# Substitutions in a minibinder against MJ1514

The target is the putative gamma-glutamylcyclotransferase MJ1514 from Methanocaldococcus jannaschii.

Target sequence: MEYVFVYGSLRKGFWNHEPYLKNSKFIGKGKTKEKYAMYVNIIPYVVENEKISHIVGEVYEVDEKTLKRIDCLEGHPDYYRRKKVSIILDSGKEIEAWLYFYPESCGILVESGDYKDYRG

Starting binder sequence: MKVFFDDEMTREYAIAALEIMIEHGLEIDIDKMEELKEMFREIAEGYPENDVRRKALEFMATGRGIQALFPGFPHMTLAEMKELLEELKQ

In silico complex, binder last:
Amino acid sequence: MEYVFVYGSLRKGFWNHEPYLKNSKFIGKGKTKEKYAMYVNIIPYVVENEKISHIVGEVYEVDEKTLKRIDCLEGHPDYYRRKKVSIILDSGKEIEAWLYFYPESCGILVESGDYKDYRG
Amino acid sequence: MKVFFDDEMTREYAIAALEIMIEHGLEIDIDKMEELKEMFREIAEGYPENDVRRKALEFMATGRGIQALFPGFPHMTLAEMKELLEELKQ
Repeated sequence: MEYVFVYGSLRKGFWNHEPYLKNSKFIGKGKTKEKYAMYVNIIPYVVENEKISHIVGEVYEVDEKTLKRIDCLEGHPDYYRRKKVSIILDSGKEIEAWLYFYPESCGILVESGDYKDYRG
Repeated sequence: MKVFFDDEMTREYAIAALEIMIEHGLEIDIDKMEELKEMFREIAEGYPENDVRRKALEFMATGRGIQALFPGFPHMTLAEMKELLEELKQ
């Protein structure tokens, strides 16, 4: 079992949530402990080396099969790599979870770090 | 569900991908994603590097292209693709 932090189409209420995560345990809402940059061109791209905002998202506990399916969707490792990062849950608890990073900005900076604030 | 595109290049990629997928009988199916991505890579090799069709298929092969070009469609049948293609060409 692994923890994954989702910030885009996999979040509850977005189009990939049910197909990938409906059978996975929801751990909590939270933000990354460290700052990164969220750019959006239809979907979000989180860039590691720009320190703009705490990224807003959700943590799920996933099995190996589900993690492999999400890896395929997000382009790991062929396009870029996920890394373990610290998430501060809304409860105040700190947890490590996988976060998908991308090498370059694509689209419009969402300064809040929350995909729900994107105006497409 | 409306497929929303931010610029003409994204729309051009979606049209190219749809036409090729329809031609080859390829449906979007998240349960067959690795096979689908490999087929996109193979078909893309048949086009020159600067061809919009190659670029669109290479983007689809990342998995991110499917998310970005066809939001709301974790599964998309050939019939749905044909309807969307007609809408995009208007």

The structures and the effect of every sequence change come from computed predictions, not from measurements.

## 1. D6F+A79E

Binder Asp6, in a loop, hydrogen-bonds to target Tyr118, while Ala79 in the binder's helix 5 has no lasting contact. Predicted affinity is lower, and the starting design remains the parent.

The mutant cannot be placed on the target with confidence. Phenylalanine cannot make the aspartate's hydrogen bond, but its effect is not separable here from that of the new charge at position 79.

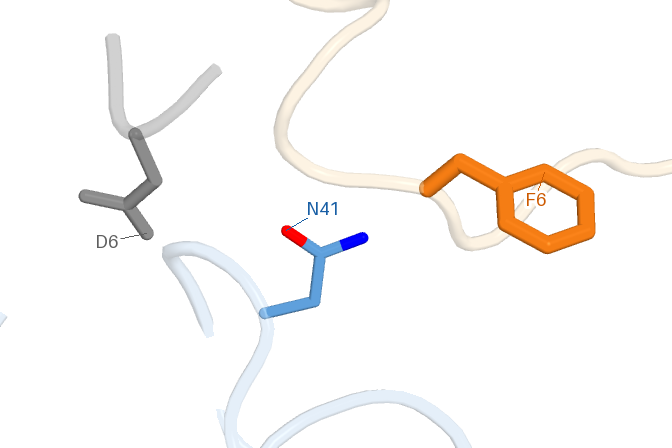
D6F near target Asn41, with the parent laid onto the new pose, the old side chain gray, the new one orange and the target blue. Throughout, dashed lines are the polar contacts of just the one model drawn; the text counts only contacts that most of the models share.

## 2. D6F+T77S

The binder again gives up Asp6, the partner of target Tyr118, this time with loop residue Thr77, which has no steady contact. Predicted affinity is about the same, so the parent stays.

The pose is uncertain. Set beside mutant 1, the result suggests that the Asp6 hydrogen bond is dispensable and that A79E may have contributed to the earlier loss.

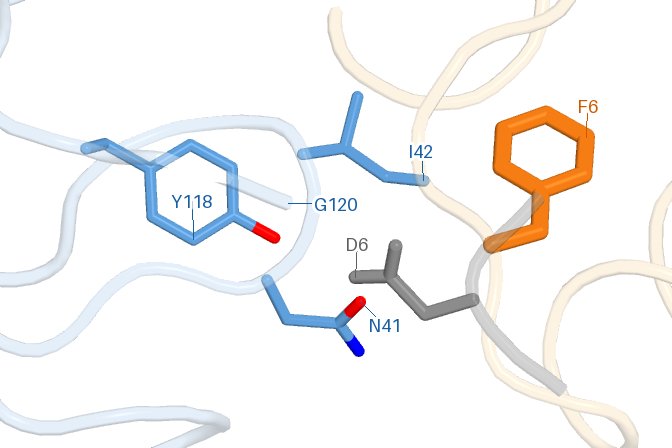
D6F with target Asn41, Ile42, Tyr118 and Gly120.

## 3. I66L+L69Y

Ile66 and Leu69 lie in the binder's helix 4, and neither consistently touches the target. The modelled interaction gets weaker, and both substitutions are dropped.

No reliable pose emerges. The same helix presents binder Arg64, Gln67 and Ala68 to target Ile43, so altered branching and a larger ring might disturb how it sits.

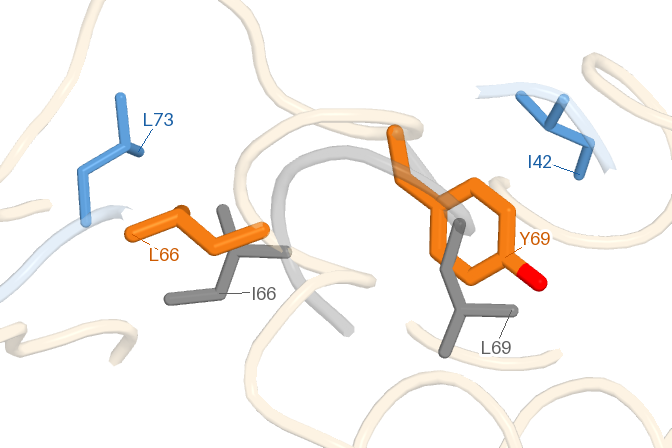
I66L+L69Y with target Ile42 and Leu73.

## 4. D6F+D7G+M81L

Of these binder residues, only Asp6 engages the target, at Tyr118. Its loop neighbour Asp7 and Met81 in helix 5 have no regular partner. The predicted effect is neutral, and the parent is kept.

The new contacts cannot be read with confidence. The loop appears to tolerate losing both negative charges, at least in this combination.

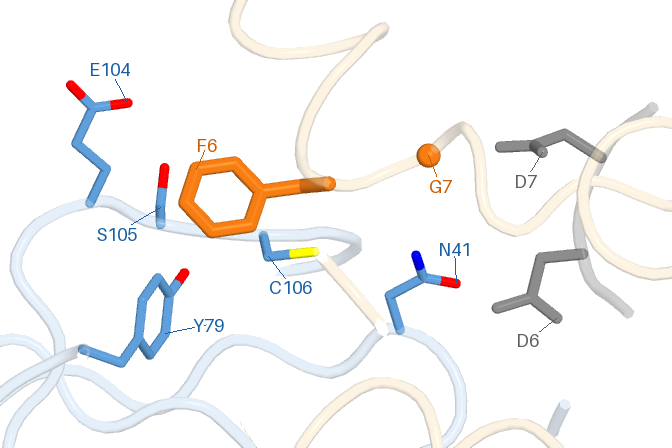
D6F+D7G with target Asn41, Tyr79, Glu104, Ser105 and Cys106, the parent overlaid on the new pose.

## 5. F4R+P71A

In the binder's loops, Phe4 grazes target Ile42 and Pro71 rests against target Trp15. This mutant is predicted to bind worse and is set aside.

Its placement is unresolved. Proline stiffens a loop and fits well against an aromatic face, while arginine is a poor match for isoleucine, so either substitution could be responsible.

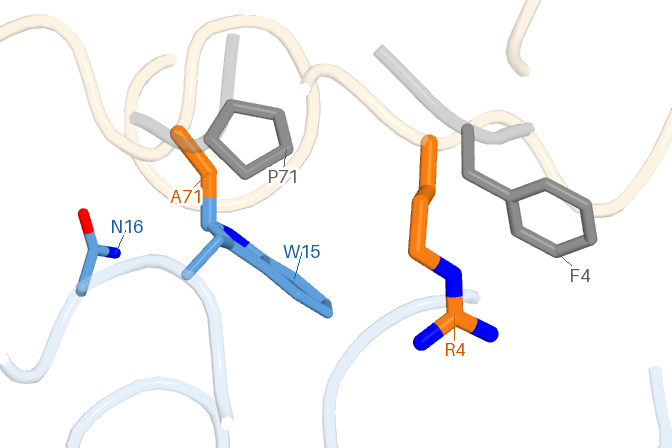
F4R+P71A with target Trp15 and Asn16, the parent superimposed on the new pose.

## 6. D6Q+R64M+G72L

Binder Arg64, in helix 4, lies against target Ile43, Tyr45, Glu74, Tyr79 and Tyr102. It forms a salt bridge with that glutamate and hydrogen-bonds to the target's Tyr102 and Pro44 backbone. In the binder's loops, Asp6 bonds to target Tyr118 and Gly72 brushes target Trp15. Together the substitutions are predicted to weaken binding, and the parent stands.

There is no dependable pose. Methionine keeps a long, flexible chain but lacks arginine's charge and hydrogen-bond donors, a plausible cost that this mutant does not isolate.

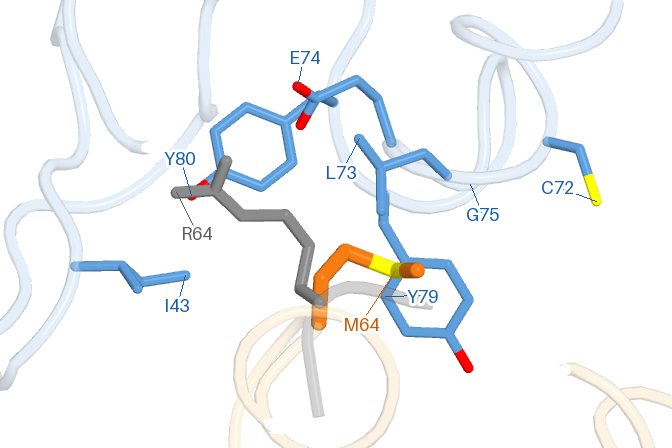
R64M with target residues including Ile43, Leu73, Glu74 and Tyr79.

## 7. D6F+A17V

Replacement of binder Asp6, bonded to target Tyr118, now comes with a change at Ala17, a helix 1 residue without steady target contact. Predicted affinity is higher, and this mutant becomes the parent.

Neither Phe6 nor Val17 settles against the target. Elsewhere, binder Thr10 gains contact with target Ile42, and binder Met33 leaves target Cys72. Since D6F brings no gain in its earlier combinations, valine may help by adjusting packing within the binder, although it is not tested alone.

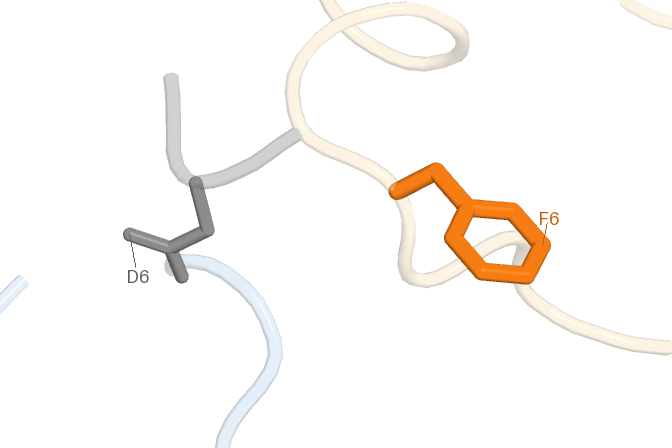
D6F with the parent laid onto the new pose and no target residue near enough to draw.

## 8. F4R+R64N+K82E

Binder Phe4 now lightly touches target Asn41, and Lys82 in helix 5 has no stable contact. Binder Arg64 retains its network around target Glu74 and the nearby tyrosines. The predicted effect is strongly negative, so nothing is carried forward.

The complex has no trustworthy pose. Asparagine is neutral and probably too short to reach arginine's partners. Both Arg64 replacements accompany losses, but F4R also appears in the weaker mutant 5 and may share the blame.

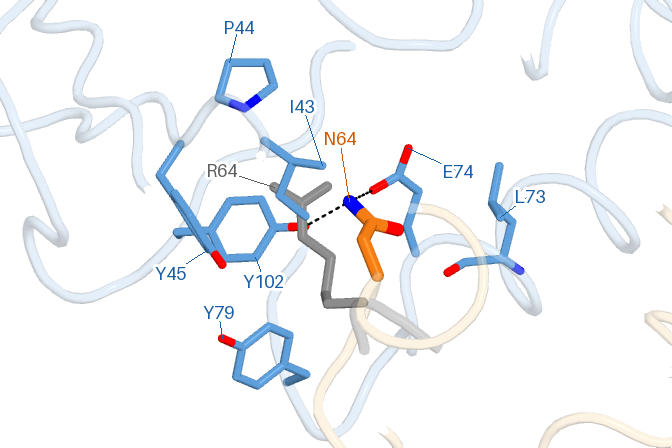
R64N with target Ile43, Pro44, Tyr45, Leu73, Glu74, Tyr79 and Tyr102.

## 9. F5A+I30Y+P71L

These binder loop residues all lie against the target: Phe5 on its Cys106, Ile30 on its Pro19, Tyr20 and Arg69, and Pro71 on its Trp15. The modelled interaction gets much weaker, and the parent is retained.

Without a credible pose, the cause is a matter of inference. Alanine removes a ring, tyrosine may crowd the isoleucine's site, and leucine frees a backbone that proline restrains.

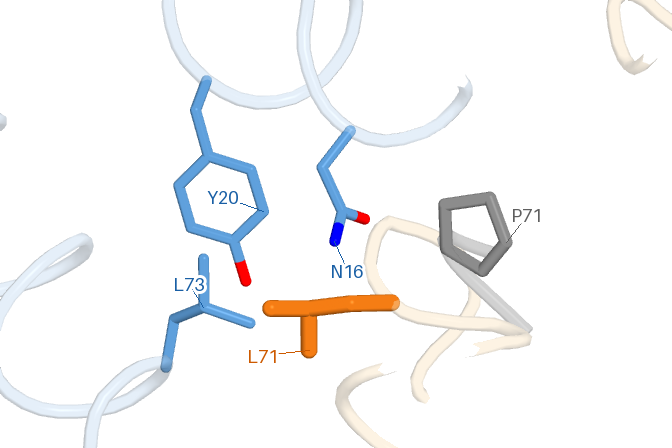
P71L with target Asn16, Tyr20 and Leu73, the parent overlaid on the new pose.

## 10. D7G+A79E

Neither loop residue Asp7 nor helical Ala79 of the binder holds a target contact. Predicted binding is essentially unchanged, and the pair is not adopted.

Gly7 skims target Ile42, and Glu79 finds no partner. Binder Met33 meets target Leu73, while binder Thr10 loses target Ile42, changes that may offset each other. A79E is evidently not costly in every setting.

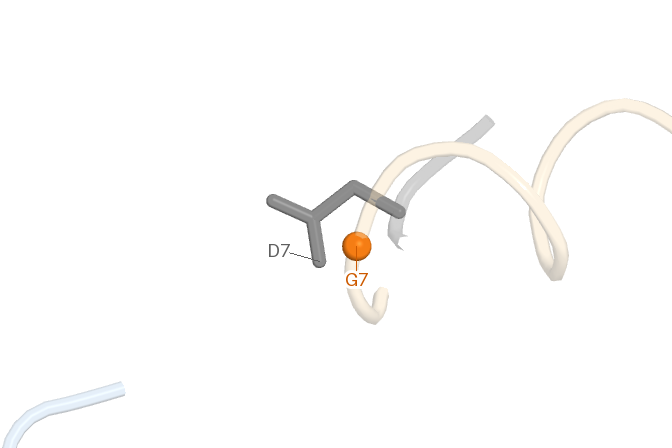
D7G, with no target residue within drawing range.

## 11. G46S+Y47F

Binder Gly46 ends helix 2 and Tyr47 follows in a loop, both without persistent target contact. The mutant is predicted to bind about as well as the parent, which stays.

The new side chains also remain unengaged, but the pose shifts. Binder Phe4 reaches target Trp15, and binder Ile30 trades target Pro19 and Arg69 for Cys72 and Leu73. Binder Lys37 loses its hydrogen bond to the target's Cys72 backbone. Gains and losses seem to balance.

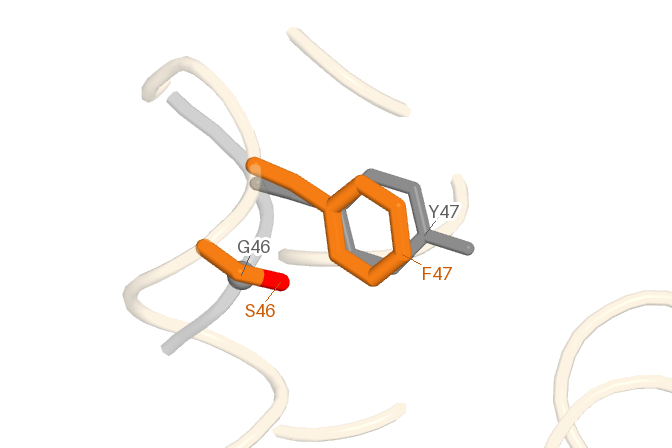
G46S+Y47F, with no target residue close enough to show.

## 12. D7G+Y47F+F73R

Asp7, Tyr47 and Phe73 all occupy binder loops and lack steady target partners. The combination is predicted to strengthen binding and becomes the parent.

Gly7 just reaches target Asn41, Arg73 grazes target Trp15, and Phe47 stays unengaged. Binder Asp31 recovers the starting design's salt bridge to target Arg69, and binder Arg64 exchanges target Tyr79 for Tyr80. The binder loses Arg41's salt bridge to target Asp78 and Gln67's backbone hydrogen bond to target Trp15.

D7G and Y47F have each appeared in neutral mutants, which points tentatively to F73R or to the combination. Arginine can interact favorably with a tryptophan ring, but so faint a contact explains little.

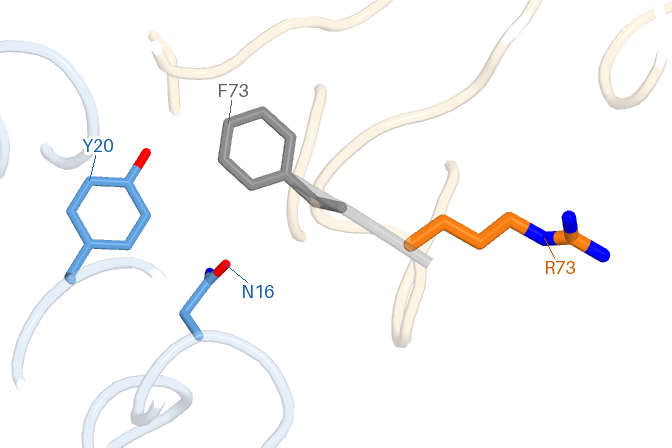
F73R with target Asn16 and Tyr20.

## 13. D31W+T62W

Binder loop residue Asp31 pairs with target Arg69. Thr62, in the binder's helix 3, leans on target Tyr79 and shares a backbone-to-backbone hydrogen bond with target Gly75. Predicted affinity is far lower, and the mutant is discarded.

No well-defined pose results. Tryptophan cannot keep the salt bridge at position 31, and its bulk at position 62 may force the backbones apart. Either could account for the loss.

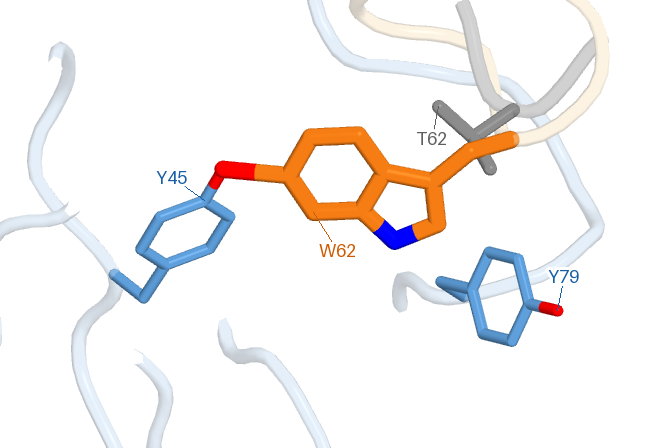
T62W with target Tyr45 and Tyr79, the parent superimposed on the new pose.

## 14. I28F+V52I

Binder Ile28, in a loop, and Val52, in helix 3, make no sustained contact with the target. The modelled interaction gets stronger, and both substitutions are kept.

Neither new residue engages the target, but the binder repositions. Its Phe4 settles against target Trp15 and Ile42, and its Phe6 against target Ile43. Binder Ile30 leaves target Pro19, and binder Lys37 loses both packing and hydrogen bonding with target Cys72. The larger side chains may reshape the binder so that its aromatic loop fits better.

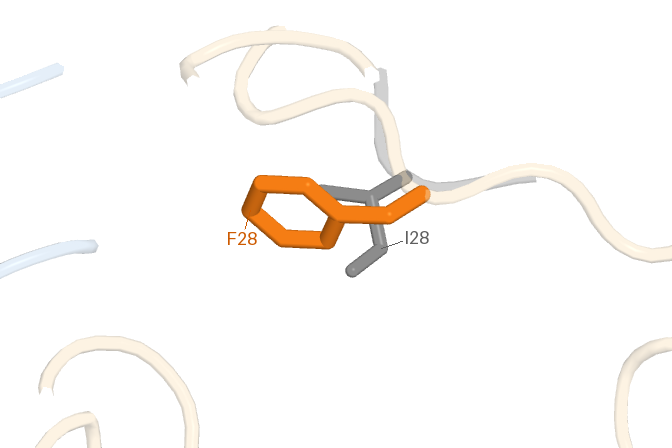
I28F with the parent laid onto the new pose and no target residue near enough to appear.

## The final design

Mutant 14 is the best overall, carrying D6F+D7G+A17V+I28F+Y47F+V52I+F73R. It is predicted to bind far better than the start, with moderate confidence in the modelled interface.

Final binder sequence: MKVFFFGEMTREYAIAVLEIMIEHGLEFDIDKMEELKEMFREIAEGFPENDIRRKALEFMATGRGIQALFPGRPHMTLAEMKELLEELKQ

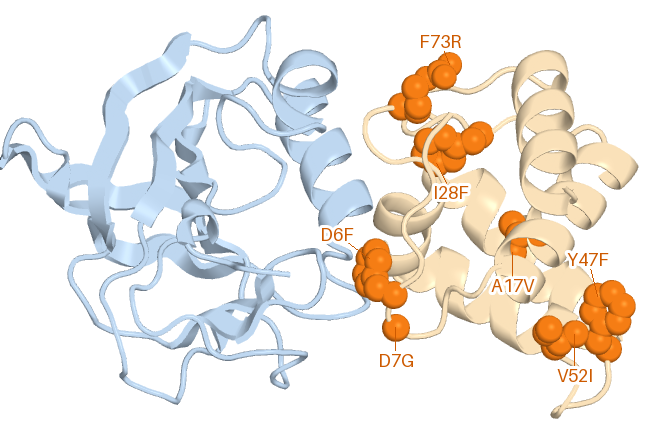
The whole final complex, with the target pale blue, the binder pale orange and side chains that differ from the start as orange spheres.

## What this target wants from a binder

The predictions favor nonpolar packing supported by complementary charges. Aromatic binder residues Phe4 and Phe6 cover target Trp15, Ile42 and Ile43. Nonpolar binder residues Ile30, Met33 and Pro74 meet the target's helices around Pro19, Tyr20 and Cys72. An acid at binder position 31 pairs with target Arg69, and basic side chains at 37 and 41 pair with target Asp78. Binder Gln67 supplies hydrogen bonds to the target's Glu74 and Leu73 backbone.

The predictions also favor keeping binder Arg64 and Pro71, although in the final pose Arg64 only rests on target Tyr79 and Pro71 has no steady contact. Mutants that replace either, put arginine at 4, or add bulky rings at 30, 31 or 62 are all predicted to bind worse. Each includes several substitutions, so these cautions apply most firmly to the combinations.

Every predicted gain includes a hydrophobic substitution at a binder position without steady target contact (17, 28, 47 or 52). Such changes are not always helpful, as I66L+L69Y shows. The predictions favor making them away from helix 4 while preserving the main contact residues.